The starting design is a 64-residue helical minibinder set against a polymerase beta nucleotidyltransferase domain-containing protein from Clostridia.

Target: MVMPVDISHYVLGHRERVKNEDQKREKFLAEAIYKAKQIAGELPRVFPGVEVYLFGSLTTEFYELTSDIDLAIKGLREEDYFKALKIAEEIGAPISVDLVQVEYAQETLQKNIEREGVKL

Starting binder: PSLLEQLEIAFENNDPDRFQEVAYEVFRELGDKERALSLARRHTERIFAIGSPVMLRAYLEYLQ

Folding the sequences together gives this model.
Amino acid sequence: MVMPVDISHYVLGHRERVKNEDQKREKFLAEAIYKAKQIAGELPRVFPGVEVYLFGSLTTEFYELTSDIDLAIKGLREEDYFKALKIAEEIGAPISVDLVQVEYAQETLQKNIEREGVKL
Amino acid sequence: PSLLEQLEIAFENNDPDRFQEVAYEVFRELGDKERALSLARRHTERIFAIGSPVMLRAYLEYLQ
Repeated sequence: MVMPVDISHYVLGHRERVKNEDQKREKFLAEAIYKAKQIAGELPRVFPGVEVYLFGSLTTEFYELTSDIDLAIKGLREEDYFKALKIAEEIGAPISVDLVQVEYAQETLQKNIEREGVKL
Repeated sequence: PSLLEQLEIAFENNDPDRFQEVAYEVFRELGDKERALSLARRHTERIFAIGSPVMLRAYLEYLQ
């Protein structure tokens, strides 16, 4: 019987090794996640009842140092979108933010957010 | 006409390609060409997906 090799995913997810390039990537990810959480705290305070999700490359191993903070939001009124976007952009700067209203997203993106999005 | 007036005209004409061109010009003056192209495309998609004058007005305020 060939035993499956247990891939050391815990090494990638639970133990991070410090290397010059890995340090830059880890610092970027930590900053981006911190900013995403700050945005997710602020938007419900300004627009009660909204829910904020992180999706896209920052939820994967394949993010780049130029990656956007991809956020999905539920419960935001149409007329409030650009106000919410401005708040998100100000908190996220200099990292770019993309804000997607789930209710108006294409069906494939809606399903992706539902399946892989991380509620903040 | 001003860039903002051109955006209004493109929206009233239901012309997303023209709208995106004008939005690009708004952001191109802020520096990074690749970022300006990306923002123009996203904003145009958001505005025309709903197609509401309320959304347009909110966008014009956001730009100022």

The binder presents its third and fourth helices. Its Arg35, Arg42 and Arg46 reach toward the target's Ser96, Asp68 and Asp98, while its His43, Ile47, Met55, Tyr59 and Tyr62 gather around Phe82 on a target helix. Near the connecting loop, binder Ile50, Ser52 and Val54 meet target Glu78 and Glu79. Every residue mentioned with a number above 64 belongs to the target.

All structures and changes in binding here are computed, and none is measured. Each round modifies the best design so far, called the reference.

## Round 1: H43L/Y62V

His43 rests on target Phe82, while Tyr62 lies across Phe82, Leu85, Lys86 and Glu89 and hydrogen-bonds to the last. With leucine and valine in their places, the design is predicted to bind far worse. It cannot be placed reliably on the target. Taking two rings away from Phe82 is a plausible cause, though their effects cannot be separated.

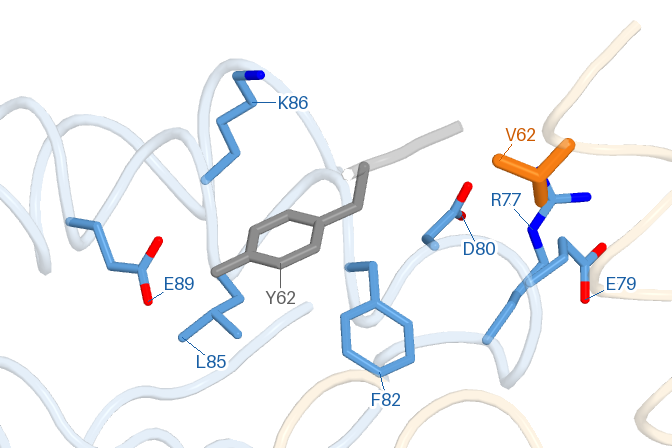
Y62V laid onto the earlier design's pose, with the old side chain gray, the new one orange, and target residues including Phe82, Leu85, Lys86 and Glu89 blue. Here and below, any dashes link polar atoms that lie close in one sampled model; the text counts only contacts that most of the models share.

## Round 2: M55F

Met55, which touches target Tyr81 and Phe82, becomes phenylalanine. The mutation is expected to hurt. No dependable pose emerges to explain why, although a rigid ring may be harder to accommodate in this particular background.

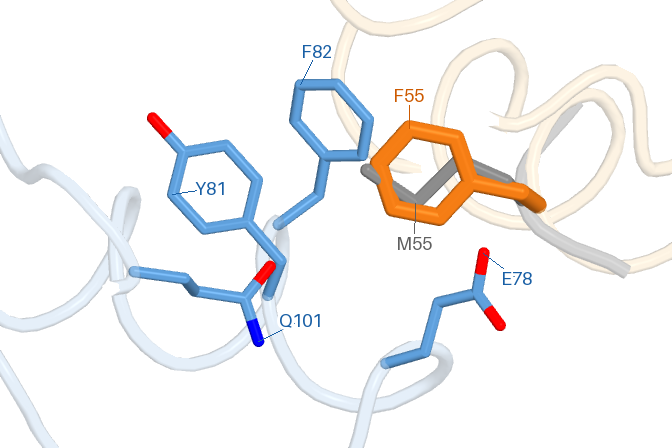
M55F beside target Glu78, Tyr81, Phe82 and Gln101.

## Round 3: Y62F

This mutation keeps the ring of Tyr62 and removes the hydroxyl that bonds to target Glu89. The variant is expected to be a weaker binder. Its placement is uncertain, but the result suggests that the hydroxyl contributes something beyond the ring's packing.

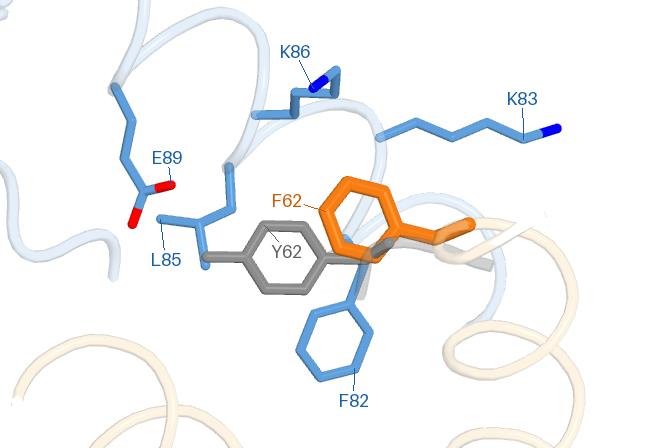
Y62F near target Phe82, Leu85, Lys86 and Glu89.

## Round 4: R46S

Arg46 forms a salt bridge with target Asp98 and both leans on and hydrogen-bonds to Tyr81. Serine here is predicted to impair binding. The complex is too uncertain to read, but so short a side chain probably reaches neither partner.

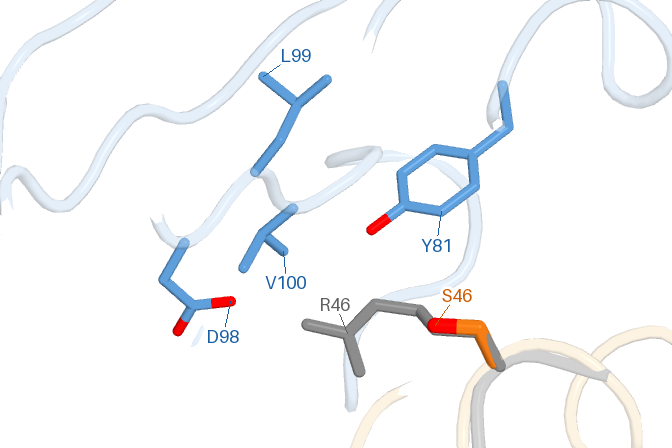
R46S with target Tyr81, Asp98, Leu99 and Val100.

## Round 5: S38K/I50R

Ser38 has no consistent partner, and Ile50 sits against target Glu78 and Tyr104. Making them lysine and arginine is predicted to improve binding, and this design becomes the reference.

Lys38 pairs with Asp68, while Arg50 keeps the old packing and adds a salt bridge to Glu78. Binder Arg35 lets go of Ser96. Both new charges meet carboxylates, which likely explains the gain, though this round cannot apportion it.

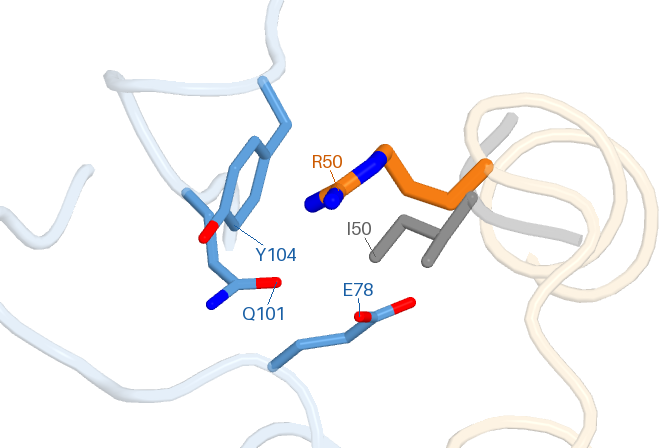
I50R among target Glu78, Gln101 and Tyr104.

## Round 6: R50N

Arg50, paired with target Glu78 and lying against Tyr104, becomes asparagine. The two designs are about level by the score, and the reference keeps arginine. Asn50 hydrogen-bonds to Glu78 and still touches Tyr104, while binder Ala58 picks up Glu79. A neutral hydrogen-bond donor can apparently stand in for the charge.

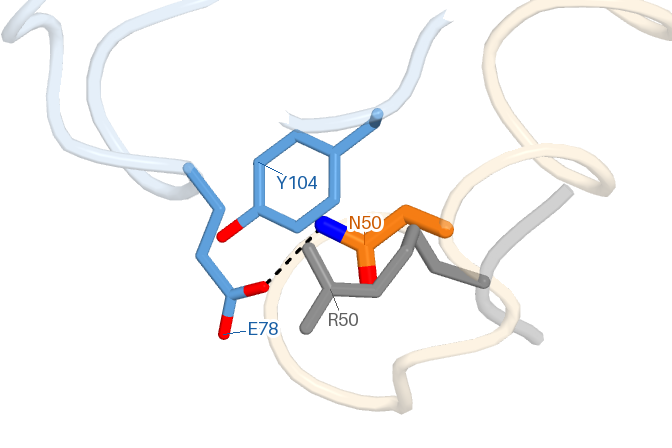
R50N with target Glu78 and Tyr104.

## Round 7: R42L/Y62Q

Arg42 bridges target Asp68 and Asp98, and Tyr62 spans the target helix from Phe82 to Glu89. The variant with leucine and glutamine is far inferior by the score.

Leu42 now touches Leu85, and Gln62 meets Lys83 and Lys86. New contacts from binder Leu39 to Glu89 and Ala58 to Glu79 suggest a shifted pose, which seems a poor exchange for the salt bridges and aromatic packing.

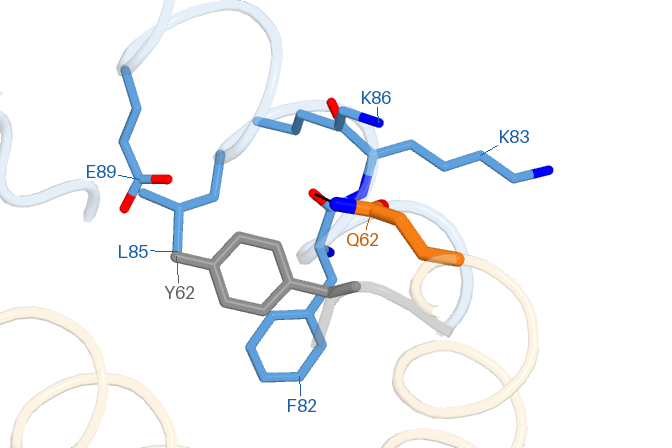
Y62Q alongside target Phe82, Lys83, Leu85, Lys86 and Glu89.

## Round 8: N14R/Y59F

Asn14 lies in a loop with no regular target contact, and Tyr59 rests on target Phe82. Changing them to arginine and phenylalanine is expected to help, and both mutations are carried forward.

Arg14 finds no partner either, and Phe59 stays on Phe82. Binder Arg35 regains its hydrogen bond to Ser96, while Arg46 stops packing against Tyr81. A less polar ring may suit Phe82, but the contacts do not settle which mutation matters.

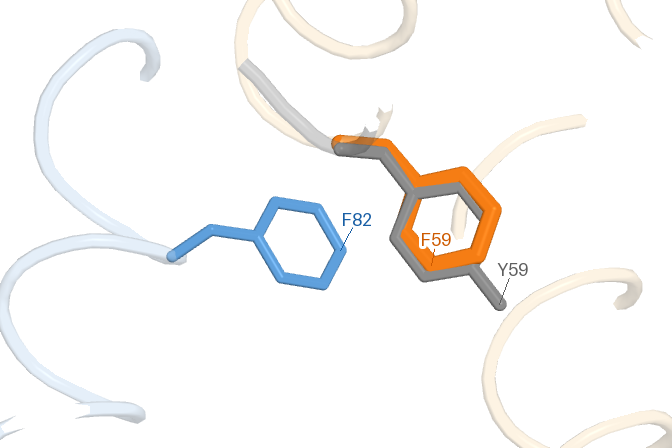
Y59F next to target Phe82.

## Round 9: K38I/V54T

Lys38 pairs with target Asp68, and Val54, early in the fourth helix, touches Glu79. Isoleucine and threonine at these positions are predicted to impair binding severely. Ile38 has no lasting contact, Thr54 moves to Glu78, and binder Arg46 settles back on Tyr81. The lost salt bridge and the added polarity at 54 could both contribute.

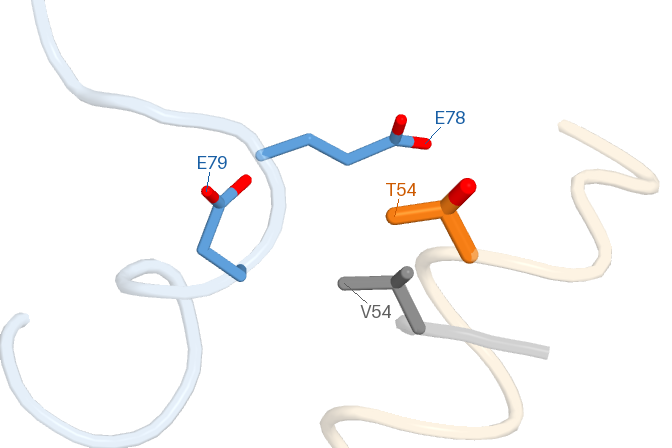
V54T near target Glu78 and Glu79.

## Round 10: R50Y/V54T

Tyrosine replaces Arg50, the partner of target Glu78, and threonine again replaces Val54 beside Glu79. This is expected to be a much weaker binder.

Tyr50 lies against Glu78 and Tyr104 and hydrogen-bonds to Gln101, Thr54 stays on Glu79, and Arg46 again leans on Tyr81. Losing the polar link from position 50 to Glu78 may matter. Thr54 is also suspect, being common to two large losses, but neither isolates it.

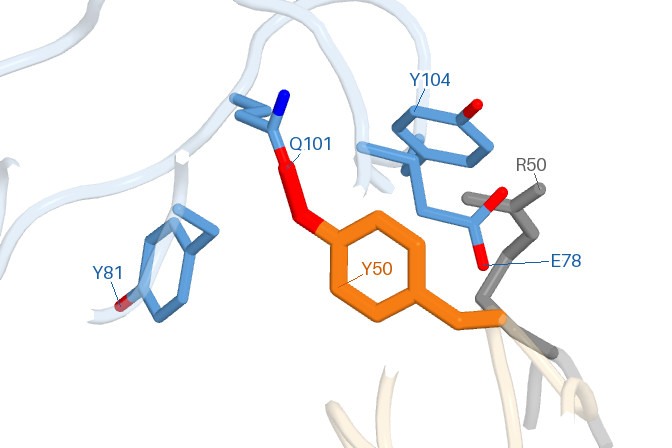
R50Y among target Glu78, Tyr81, Gln101 and Tyr104.

## Round 11: V54R

Val54 alone changes, putting arginine at the position that touches target Glu79. The design is predicted to bind far worse.

Despite the nearby acids, Arg54 finds no stable partner. Binder Ser52 loses its hydrogen bond to Glu78, although Arg46 regains its Tyr81 packing. This spot seems to need a compact side chain more than a complementary charge.

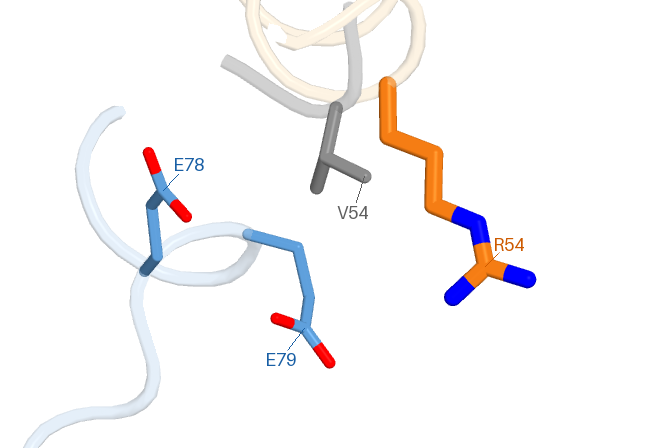
V54R beside target Glu78 and Glu79.

## Round 12: R42K/M55F

Arg42, bridging target Asp68 and Asp98, becomes lysine, and Met55, now touching Glu78 as well as Tyr81 and Phe82, becomes phenylalanine. Predicted binding is essentially unchanged, so the reference stands.

Phe55 keeps methionine's partners, but Lys42 disengages, and the polar links from binder Arg35 to Ser96, Lys38 to Asp68 and Arg46 to Asp98 disappear. Binder Arg46, Val54 and Ala58 gain packing on Tyr81, Glu78 and Glu79, respectively. Better packing may be offsetting a damaged polar network.

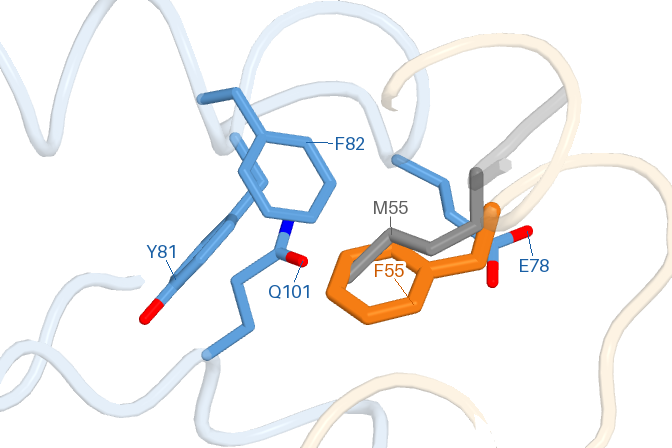
M55F with target Glu78, Tyr81, Phe82 and Gln101.

## Round 13: R50I

Arg50, with its salt bridge to target Glu78, reverts to the original isoleucine. The result is inferior by the score. Ile50 still touches Glu78 and Tyr104, so the missing polar interaction is the likely cost. This also suggests that I50R contributes to the gain in round 5.

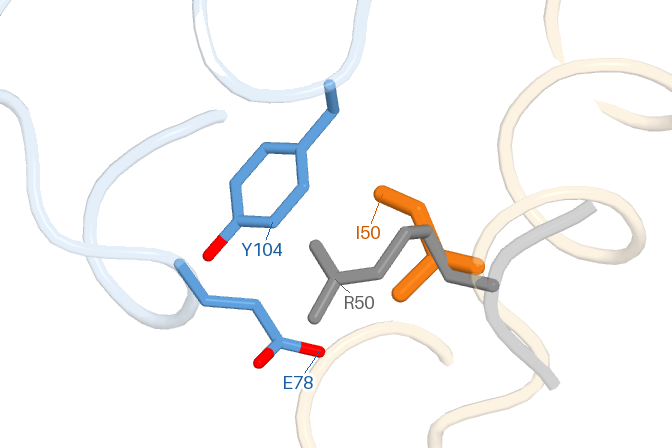
R50I against target Glu78 and Tyr104.

## Round 14: R35N/R42Y

Arg35 hydrogen-bonds to target Ser96, and Arg42 engages Asp68 and Asp98. Substituting asparagine and tyrosine is expected to hurt badly. There is no trustworthy pose to inspect, but removing two positive charges near those aspartates is a reasonable explanation.

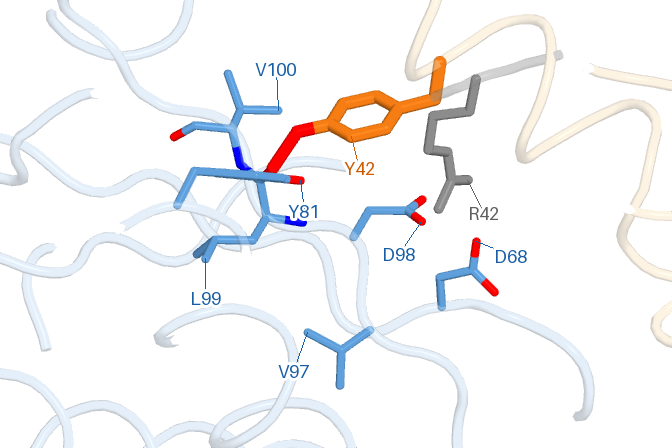
R42Y near target Asp68, Tyr81 and the strand from Val97 to Val100.

## Round 15: E29L/K38E

Glu29, on the second helix and without a regular target contact, becomes leucine, while Lys38, paired with target Asp68, becomes glutamate. The variant is predicted to bind worse. Neither new residue engages the target. The charge reversal near Asp68 is the likelier cause, though E29L cannot be excluded.

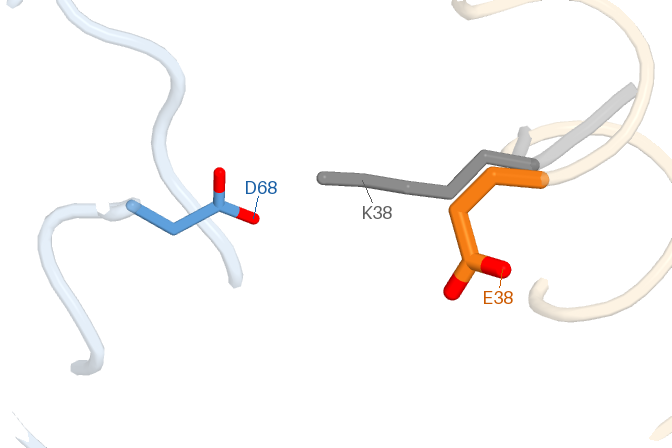
K38E with target Asp68.

## Round 16: M55F

Met55, against target Glu78, Tyr81 and Phe82, becomes phenylalanine with the rest of the current reference intact. This design is superior by the score and becomes the reference.

Phe55 touches the same residues, while binder Arg46 loses a hydrogen bond to the backbone of Leu99. The ring may fit more snugly against the target's aromatics. Since the same mutation is expected to hurt in round 2, its value apparently depends on the mutations adopted since, in a way the contacts leave unexplained.

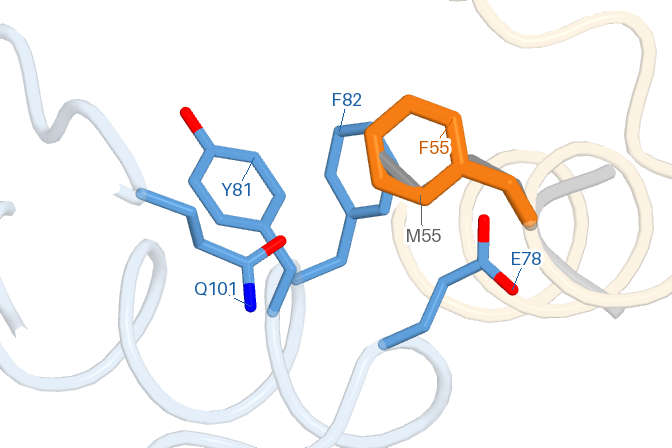
M55F among target Glu78, Tyr81, Phe82 and Gln101.

## Round 17: V54Y/F59M

Val54 touches target Glu79, and Phe59 rests on Phe82. With tyrosine and methionine there, the design is expected to be a far weaker binder. Met59 still reaches Phe82, but Tyr54 makes no consistent contact. That echoes the trouble with a large residue at 54, although losing the ring at 59 may add to it.

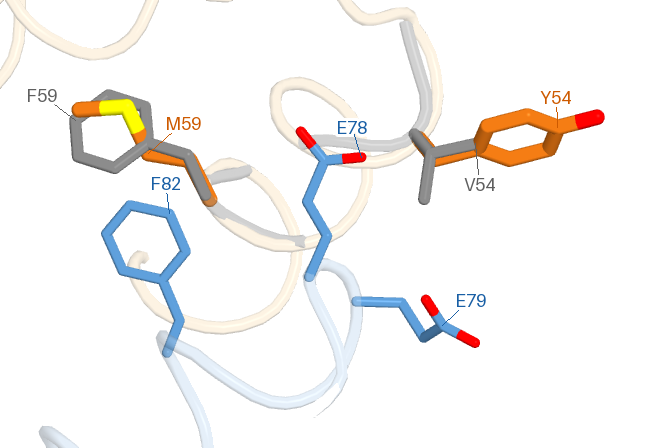
V54Y/F59M with target Glu78, Glu79 and Phe82.

## Round 18: R50E

Arg50 now pairs with target Glu78, hydrogen-bonds to Gln101 and lies against Tyr104. Glutamate here is predicted to impair binding greatly.

Glu50 touches Glu78 and Tyr104, bringing two negative charges together. Binder Arg46 trades its Asp98 salt bridge for contacts with Gln101 and Tyr104, and Arg42 loses its bridge to Asp68. Local repulsion appears to unsettle the wider network.

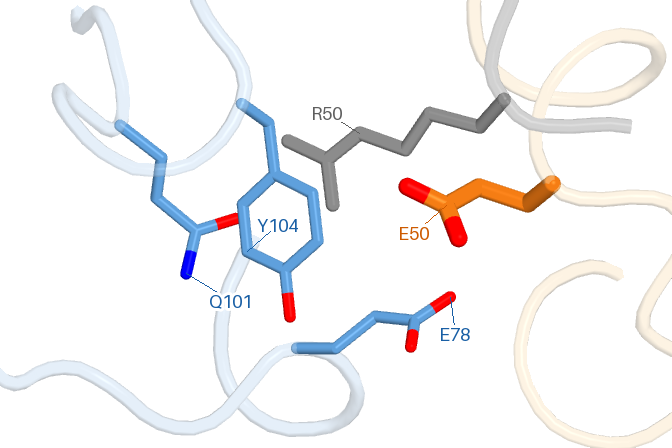
R50E beside target Glu78, Gln101 and Tyr104.

## What the target asks of a binder

The best design comes from round 16 and carries N14R/S38K/I50R/M55F/Y59F. It is predicted to bind far better than the start, with a confidently modelled interface.

Final binder: PSLLEQLEIAFENRDPDRFQEVAYEVFRELGDKERALKLARRHTERIFARGSPVFLRAFLEYLQ

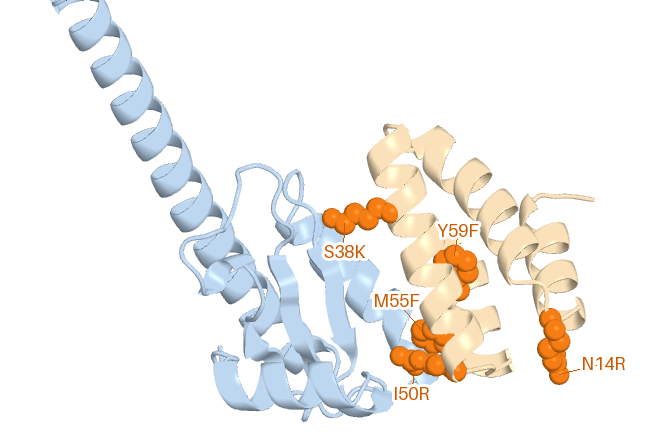
The final complex, with the target pale blue, the binder pale orange and the side chains that differ from the start as orange spheres.

The predictions favor long, positive side chains along the binder's third helix: Arg35, Lys38 and Arg42 for target Asp68, and Arg42 and Arg46 for Asp98. At position 50 they favor a residue that donates a hydrogen bond to Glu78 while touching Tyr104, with arginine and asparagine about equal where compared. Binder Ser52 also bonds to Glu78.

Around target Phe82 they favor rings: binder His43, Phe59, Tyr62 with its hydroxyl for Glu89, and Phe55 in the later background. Compact, nonpolar valine fares best at 54. The individual contributions of His43, Phe59 and the noncontacting Arg14 remain unresolved.

The predictions argue against acids facing the target's acids, against stripping the third helix of its arginines, against bulk at 54, and against giving up Tyr62.